A nanobody against a Lachnospiraceae Hpt domain

The surface covered by the nanobody was a mostly helical face of an Hpt domain from Lachnospiraceae, where charged and hydroxyl-bearing side chains lay among hydrophobic ones. All structures and binding outcomes described here came from computational prediction, and none was measured.

Target sequence: MRKFLLKFLDDKSYADLERTLSEGDYKEAFRAAHTLKGVCQNLSLISIYQVSSQLTEELRNEDTAVPGNPNISDYMSKVTAEYHKTIEAIQELE

Starting nanobody: QVQLVESGGGLVQAGDSLRLSCAASGRTSDIFNVAWFRQAPGKEREFVAAISWLGSITYYADSVRGRFTISKDNAKNTVNLRMNSLKSEDTAIYYCAAQTLGGGFNVYEPSNYAYWGQGTQVTVSS

Here is the predicted structure of the unmutated complex.
């Protein structure tokens, strides 16, 4: 239903992910990525769910959730791209 | 390539306000954060404020919080720094810088910024 998808526009987990990565808080970045993944799964937003899952797993463990890990850079780039596509698609339903 | 051009610097008195602008052009789709840094003579470059390119998340150094406001004009690809209640300690060359997704993410670290403007002088007299 369209109303459930419009709730995604109000979800703050992507903004939280951007902020926590920018602040170097990888523990909170994991929590934000995990929340974004769950929201996308519940709303059946498959493309962003898949890329946010990859980022979530890379942020899960202290050994990989470190500055300079190129996988985090790569996955975050994909999450950002899919987030924008998803937001645009949902906004077109209004 | 991203090009950044600052404007709006000048000489003002303590307590005055000033507005700096940073116009971005080129491959702006790759920008993650845009920041203002400043450098006083004989000192290290220091973080002032930043804004996320895709969102409205703002970041401020403690020394400017409550006095400076960073904002973005999406139509013009311009980032603005409104500086209120200026102090002599704010005297510096102010640089606009852009951080891309291909590098480090820490918004406060100058080494994470790939593109820099030429700088604009702000001088605050007593």
């Amino acid at each position: 239903m369209r109303k459930f998808l419009l709730k995604f526009l109000d979800d703050k987990s992507y903004a939280d992910l951007e902020r926590t990565l920018s602040e170097g808080d990888y523990k909170e970045a994991f929590r934000a990525a995990h929340t974004l993944k769950g929201v996308c799964q519940n709303l059946s937003l498959i493309s962003i769910y898949q890329v946010s899952s990859q980022l979530t797993e890379e942020l899960r463990n202290e050994d990989t959730a470190v500055p300079g890990n190129p996988n985090i850079s790569d996955y975050m780039s994909k999450v950002t791209a899919e987030y924008h596509k998803t937001i645009e698609a949902i906004q077109e339903l209004e | 390539q991203v090009q950044l051009v600052e404007s709006g610097g000048g000489l003002v008195q303590a307590g005055d306000s000033l507005r700096l602008s940073c116009a971005a052009s080129g491959r702006t789709s790759d920008i993650f954060n845009v920041a203002w840094f400043r450098q006083a003579p004989g000192k290290e470059r220091e973080f002032v404020a930043a804004i996320s390119w895709l969102g409205s998340i703002t970041y401020y150094a403690d020394s400017v919080r409550g006095r400076f406001t960073i904002s973005k004009d999406n139509a013009k690809n311009t980032v603005n720094l409104r500086m209120n209640s200026l102090k002599s300690e704010d005297t510096a060359i102010y640089y606009c810088a852009a951080q891309t997704l291909g590098g480090g993410f820490n918004v406060y670290e100058p080494s994470n910024y790939a593109y820099w403007g030429q700088g604009t002088q702000v001088t605050v007299s007593s």

Numbering runs sequentially along each chain and follows no antibody scheme. At the start, CDR1 packed Phe32 against the target's Glu18 and hydrogen-bonded to its Ser22 through Asn33. In CDR2, Leu54 met the target's His84, Ile57 its Ala15 and Arg19, and Tyr59 its Arg19, Ser22 and Glu23. CDR3 reached the target through Leu101, Gly103, Phe105 and Val107.

Every substitution was made in the binder. Each trial was built on and compared with the baseline, meaning the best design up to that point.

Trial 1. Phe32Glu + Leu54Met + Phe105Leu was predicted to impair binding. The nanobody moved to a different pose. Phe32 had packed on the target's Glu18, whereas Glu32 hydrogen-bonded to its Thr35, and Met54 found no lasting replacement for the contact with the target's His84. Phe105 had rested on target residues Leu21, Ile72, Ser73 and Met76; Leu105 instead lay against His34 and Gly38, with a backbone hydrogen bond to Asn42. Losing two aromatic rings may have undermined the original fit, though the three effects could not be separated.

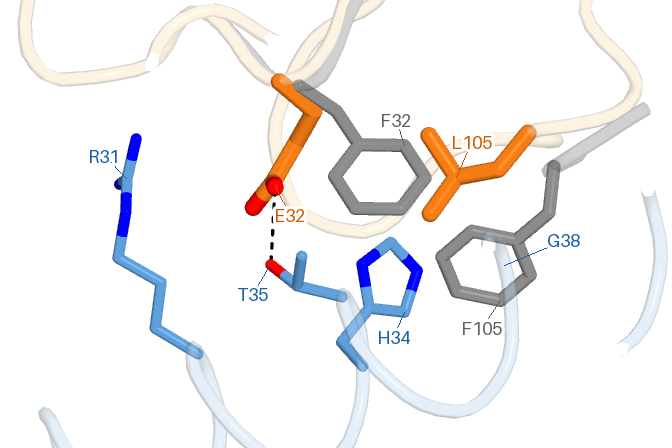
Phe105Leu and Phe32Glu near target Arg31, His34, Thr35 and Gly38, with the old binder laid onto the new pose (old side chains gray, new ones orange, target residues blue). Each close-up shows one of several predicted models, with close polar atoms joined by dashes; the description keeps to bonds found in a majority of the models.

Trial 2. Tyr59His was expected to reduce affinity sharply. Tyr59, in CDR2, had packed on the target's Arg19, Ser22 and Glu23 and hydrogen-bonded to Ser22. With histidine, no reliable pose emerged. The shorter side chain probably could not provide both the broad ring contact and the reach of the tyrosine hydroxyl.

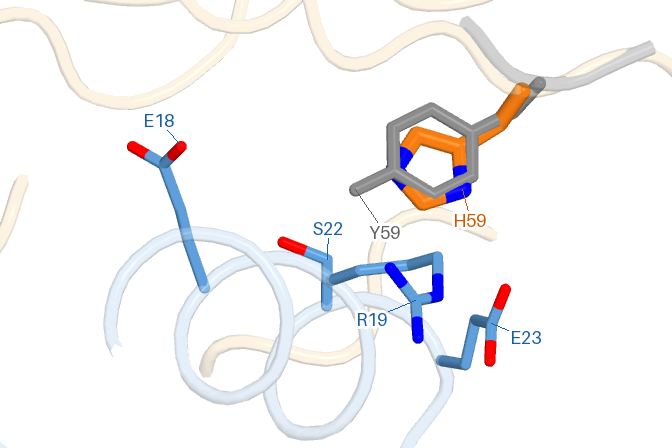
Tyr59His beside target Glu18, Arg19, Ser22 and Glu23.

Trial 3. For Phe105Asn, the predicted effect was strongly negative. The CDR3 phenylalanine had covered the target's Leu21, Ile72, Ser73 and Met76, whereas Asn105 packed against and hydrogen-bonded to its Asp11 in another pose. A small polar amide was presumably a poor match for the largely hydrophobic original patch.

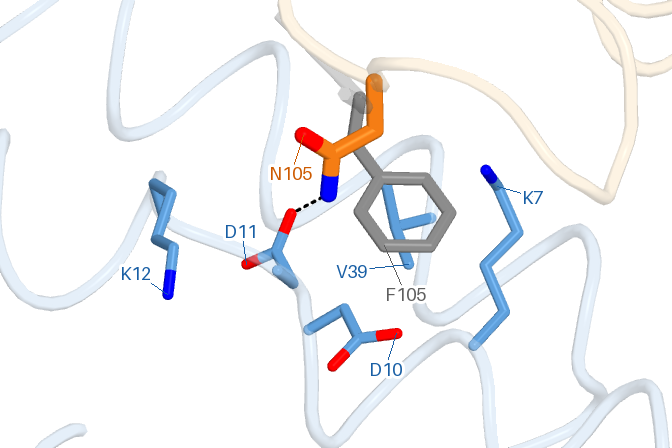
Phe105Asn near target Lys7, Asp10, Asp11, Lys12 and Val39, with the old binder laid onto the new pose.

Trial 4. Phe32Met was predicted to impair binding severely. Phe32 had lain against the target's Glu18, and the variant could not be placed with confidence. Methionine is also hydrophobic, so this CDR1 position seemed to need the flat, rigid shape of the ring.

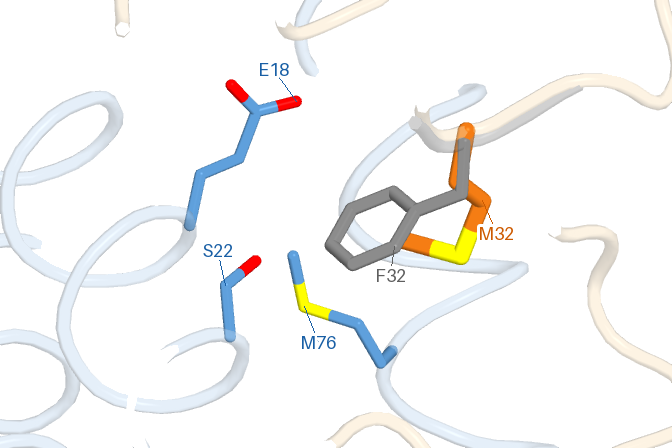
Phe32Met near target Glu18, Ser22 and Met76, with the variant laid onto the earlier pose.

Trial 5. Gly104Pro was predicted to improve binding, and it entered the baseline. Gly104 had made no steady contact, and Pro104 only grazed the target's Gly68. Around it, the backbone hydrogen bond to the target's Ser73 passed from Gly103 to Gly102, and Phe105 stopped packing on the target's Ile72. Proline restricts the backbone, so it may have steadied this glycine-rich stretch of CDR3 in a useful shape.

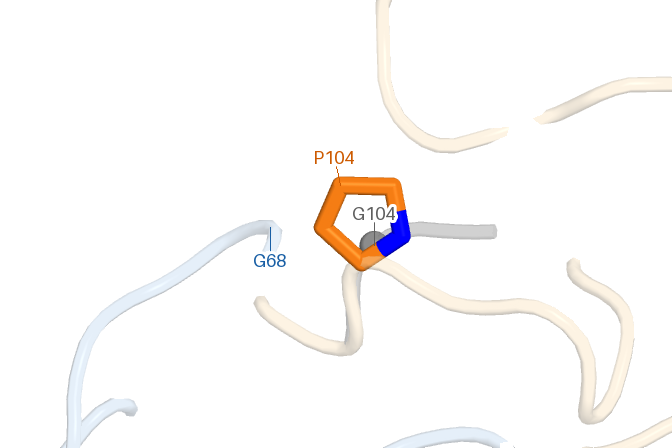
Gly104Pro next to target Gly68.

Trial 6. Asn33Ser + Asn106Pro + Tyr108Phe had a large negative predicted effect. No dependable pose was found. Asn33 had hydrogen-bonded to the target's Ser22, Asn106 had brushed its stretch from Leu21 to Gly24, and Tyr108 had just reached its Glu23. Serine may have been too short to keep the bond, or a second proline may have distorted CDR3.

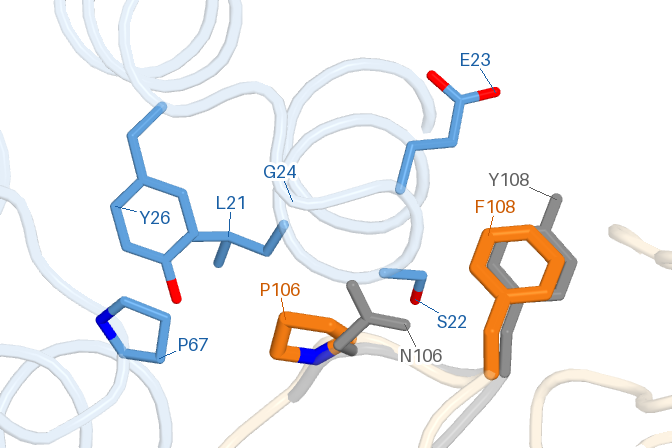
Asn106Pro and Tyr108Phe near target Leu21, Ser22, Glu23, Gly24, Tyr26 and Pro67.

Trial 7. Asn33Arg + Ile57Lys was expected to reduce affinity greatly. The binder shifted pose: position 33 traded its hydrogen bond with the target's Ser22 for one with Gln91, and position 57 left the target's Ala15 and Arg19 for a glancing contact with Glu92. Arginine may have been too long for the space at Ser22, and lysine would have brought a like charge close to Arg19.

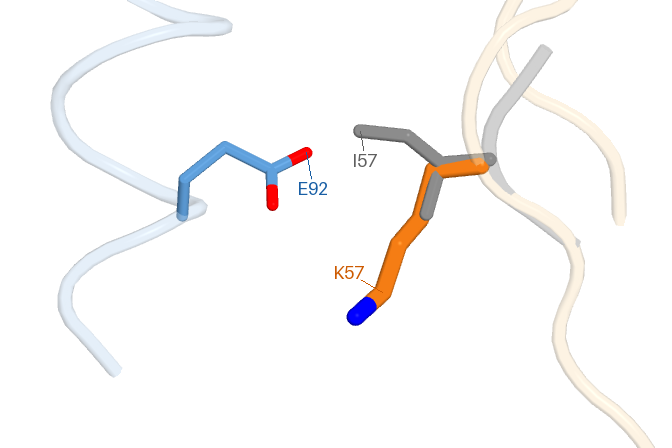
Ile57Lys near target Glu92, with the old binder laid onto the new pose.

Trial 8. Asp30Ser + Gly55Lys was expected to enhance affinity, and both substitutions were carried forward. Position 30 had no steady contact before or after. In CDR2, Gly55 had only skimmed the target's Glu18, but Lys55 packed on its Tyr14, Ala15, Glu18 and Tyr83 and hydrogen-bonded to Tyr83. The binder's Ser52 also gained a hydrogen bond to Glu18, and its Leu54 gained packing on both tyrosines. Lysine plausibly suited this site by offering a long hydrocarbon stem to the rings and a positive charge near the glutamate.

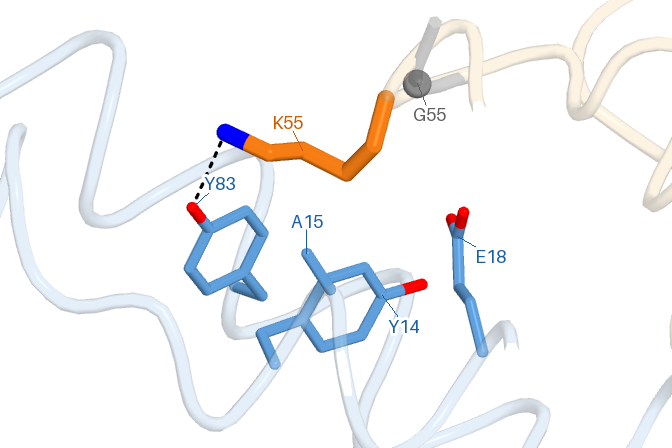
Gly55Lys among target Tyr14, Ala15, Glu18 and Tyr83.

Trial 9. Pro110Glu was predicted to leave binding essentially unchanged and was not adopted. Neither side chain made steady contact with the target, consistent with this CDR3 position lying outside the interface.

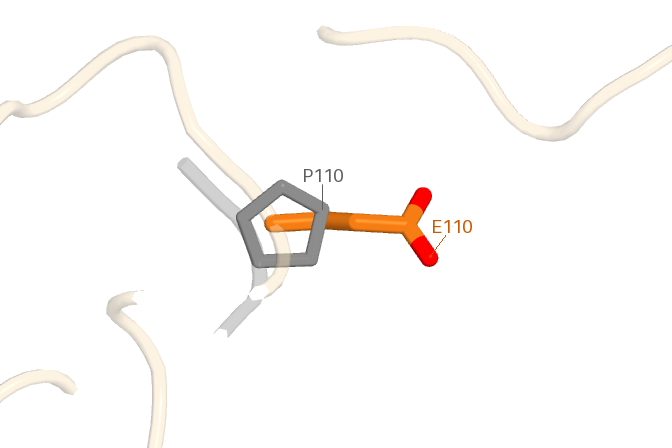
Pro110Glu, with no target residue close enough to be drawn.

Trial 10. The predicted effect of Gly103Asn was strongly negative. Gly103 had made only faint contact with the target's Ser73, while Asn103 packed on its Leu9 in a different pose. So light a contact did not explain the loss; the loop may have needed a backbone conformation or a close approach that only glycine allowed.

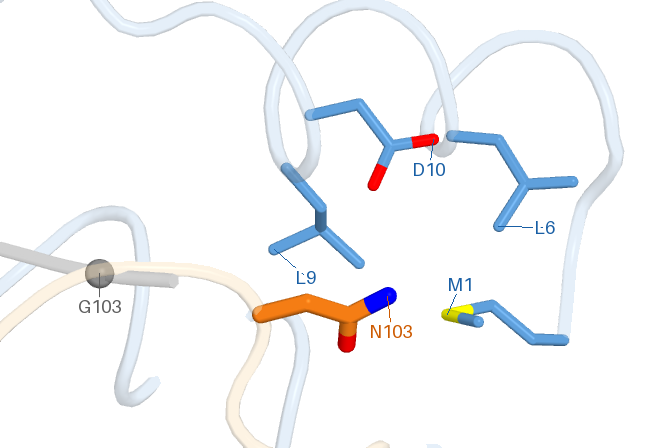
Gly103Asn near target Met1, Leu6, Leu9 and Asp10, with the old binder laid onto the new pose.

Trial 11. Lys55Gly was predicted to impair binding. Lysine's packing on the target's Tyr14, Ala15, Glu18 and Tyr83 and its hydrogen bond to Tyr83 gave way to a bare touch on Glu18. The contacts that the binder's Ser52 and Leu54 had gained in trial 8 vanished too. Because Ser30 stayed in place, this reversal isolated a contribution from Lys55, which remained in the baseline.

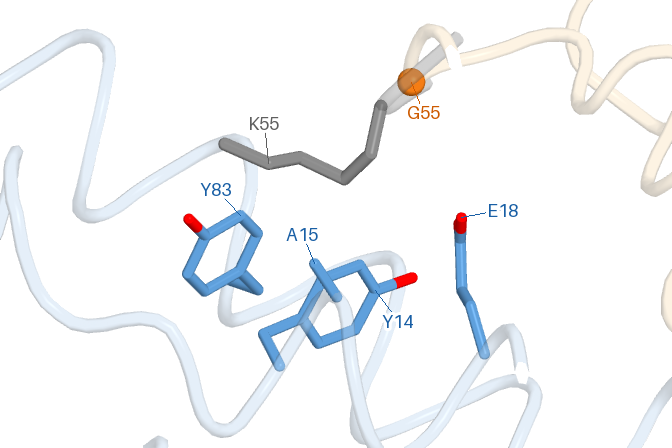
Lys55Gly beside target Tyr14, Ala15, Glu18 and Tyr83.

Trial 12. With Ser52Lys + Phe105Ala + Tyr108Asn, affinity was expected to fall steeply. The complex could not be modelled reliably. Ser52 had hydrogen-bonded to the target's Glu18, Phe105 had packed on its Leu21, Ser73 and Met76, and Tyr108 had by then come to rest on its Glu23. Losing the ring at 105 was a plausible cause, given trial 3, but the other substitutions may have contributed.

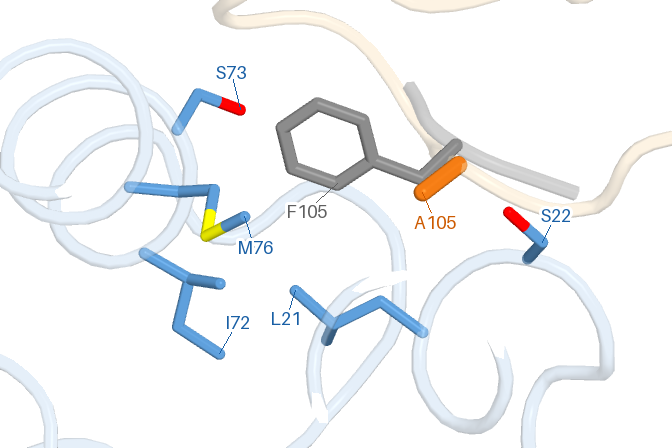
Phe105Ala near target Leu21, Ser22, Ile72, Ser73 and Met76, with the variant laid onto the earlier pose.

Trial 13. Ser52Pro + Tyr59Phe + Val107Gly was predicted to impair binding heavily. No credible pose remained. The substitutions removed the Ser52 hydroxyl near the target's Glu18, the Tyr59 hydroxyl near its Ser22, and the Val107 side chain that had packed on that same serine. Glycine could in principle have kept valine's backbone-to-backbone hydrogen bond with Ser22, but probably left the loop more mobile.

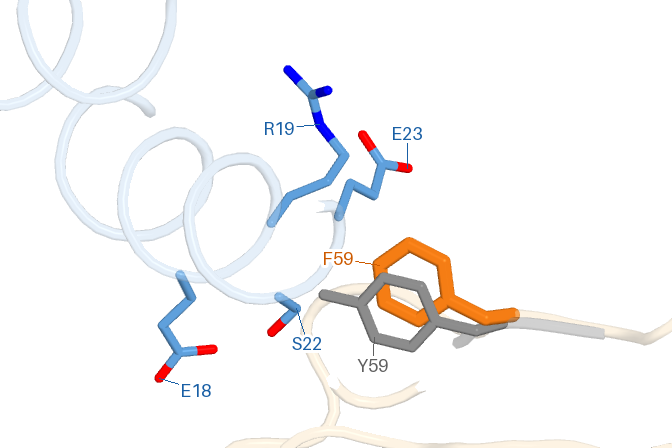
Tyr59Phe near target Glu18, Arg19, Ser22 and Glu23, with the variant laid onto the earlier pose.

Trial 14. Ser52His + Gly103Thr + Asn106Ser was expected to reduce affinity markedly. The binder's placement became uncertain. Ser52 had hydrogen-bonded to the target's Glu18, while Gly103 had lightly touched its Ser73 and Asn106 its Leu21 and Ser22. Histidine may have crowded CDR2, and branched threonine may have disturbed CDR3, as asparagine seemed to in trial 10.

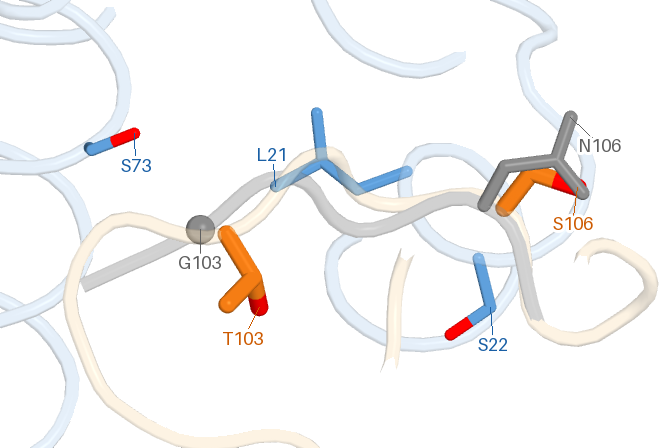
Asn106Ser and Gly103Thr near target Leu21, Ser22 and Ser73, with the variant laid onto the earlier pose.

Trial 15. For Gly102Asn + Pro110Glu + Ser111Gly, the predicted effect was positive, and all three joined the baseline. Asn102 kept glycine's backbone hydrogen bond to the target's Ser73, positions 110 and 111 still had no steady contact, and the binder's Tyr108 lost its packing on the target's Glu23. These contacts did not account for the gain. Pro110Glu had been neutral alone, so the benefit may have come from either of the others or from the combination, perhaps through the shape of CDR3.

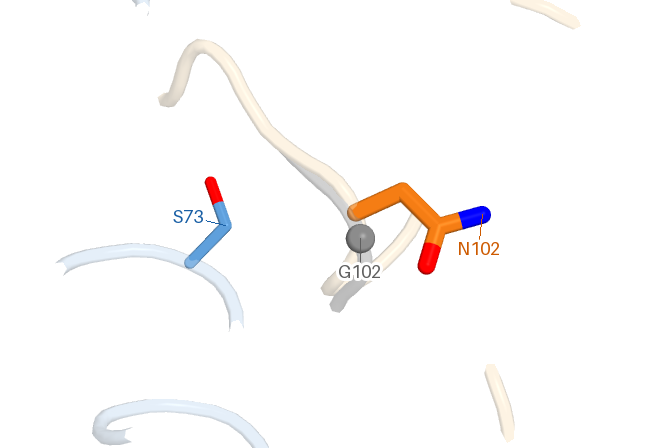
Gly102Asn next to target Ser73.

Trial 16. Ile57Asn + Leu101Ser was expected to reduce affinity. Ile57 had packed on the target's Arg19, whereas Asn57 hydrogen-bonded to its Glu18 and the backbone of its Ala15. Leu101 had covered the target's Ser77 and Thr80, but Ser101 reached only Ser77. Elsewhere, the binder's Tyr59 gained packing on the target's Glu23, and Asn102 a hydrogen bond to Ser77. The added hydrogen bonds apparently did not repay the lost nonpolar packing, perhaps because polar groups must give up water to form them.

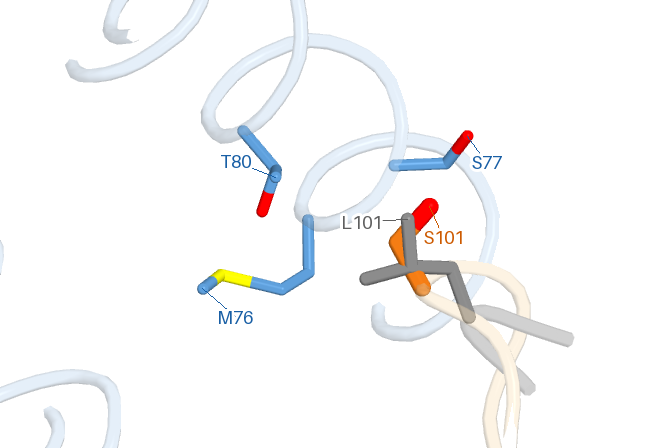
Leu101Ser beside target Met76, Ser77 and Thr80.

Trial 17. Leu101Arg + Asn102Gln + Asn106Thr was predicted to impair binding severely. The modelling settled on no trustworthy pose. Leu101 had packed on the target's Ser77 and Thr80, the Asn102 backbone had bonded to its Ser73, and Asn106 had skirted its Leu21 to Gly24. A long, charged arginine may have fitted poorly where leucine lay, although it was not tested alone.

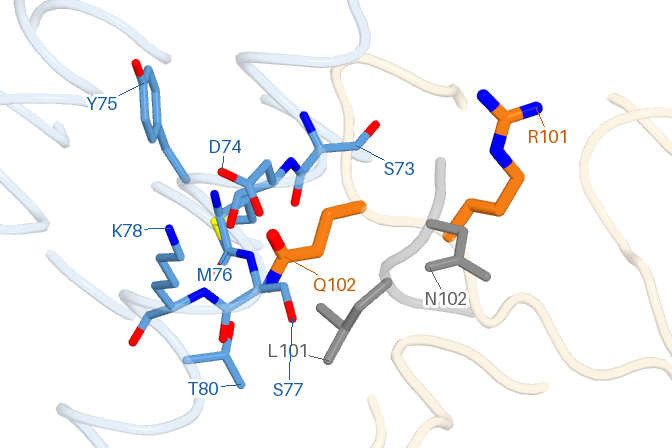
Leu101Arg and Asn102Gln near target Ser73, Met76, Ser77 and Thr80, with the variant laid onto the earlier pose.

Trial 18. The predicted effect of Leu101Glu + Gly103Gln + Phe105Tyr was strongly negative. Again the binder could not be confidently placed. The substitutions put a charge where leucine had met the target's Ser77 and Thr80, a side chain where glycine had approached its Ser73, and a hydroxyl on the ring that had covered its Leu21 and Met76. Any of these could have upset the CDR3 fit.

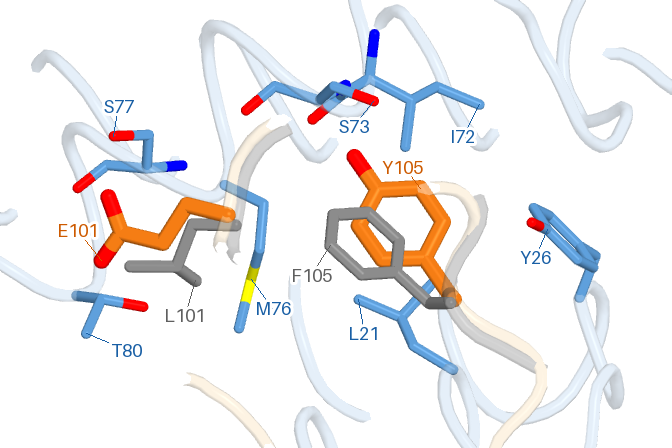
Phe105Tyr and Leu101Glu near target Leu21, Ser73, Met76, Ser77 and Thr80, with the variant laid onto the earlier pose.

The best design overall was the baseline from trial 15, carrying Asp30Ser + Gly55Lys + Gly102Asn + Gly104Pro + Pro110Glu + Ser111Gly. It was predicted to bind far better than the starting nanobody, and its interface was modelled with confidence.

Final nanobody: QVQLVESGGGLVQAGDSLRLSCAASGRTSSIFNVAWFRQAPGKEREFVAAISWLKSITYYADSVRGRFTISKDNAKNTVNLRMNSLKSEDTAIYYCAAQTLNGPFNVYEEGNYAYWGQGTQVTVSS

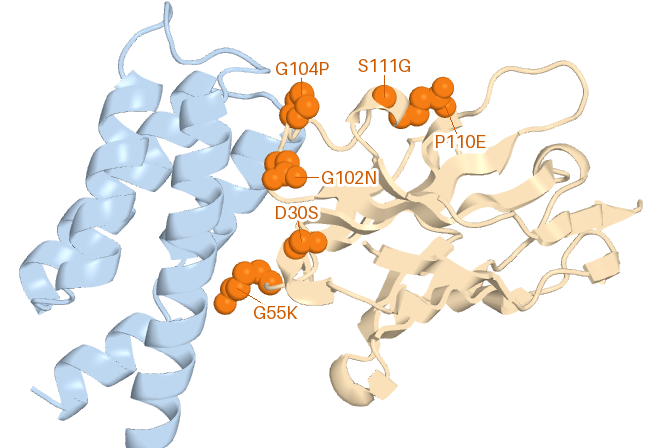
The whole final complex, with the target pale blue, the binder pale orange and the side chains that differ from the start shown as orange spheres.

Against this target, the predictions favored aromatic rings at three binder positions: Phe32 on the target's Glu18 and Met76, Tyr59 on its Arg19 and Ser22, and Phe105 on its Leu21, Ser73 and Met76. The target's Ser22 was a hydrogen-bonding hub, engaged by the binder's Asn33, Tyr59 and Val107 backbone. They also favored a long, positively charged Lys55 against the target's Tyr14, Ala15, Glu18 and Tyr83, supported by a small Ser52 bonding to Glu18 and a hydrophobic Leu54 on Tyr14, Tyr83 and His84. In CDR3, they favored Gly103 followed by Pro104, with the backbone of position 102 bonded to the target's Ser73.

On the same predictions, the changes to avoid were replacing the three rings, removing Lys55 and adding a side chain at 103. Larger residues or proline at 52, other residues at 33, and polar or charged replacements for Ile57 (on the target's Arg19) and Leu101 (on its Ser77 and Thr80) were also disfavored, though these were tested only in combinations.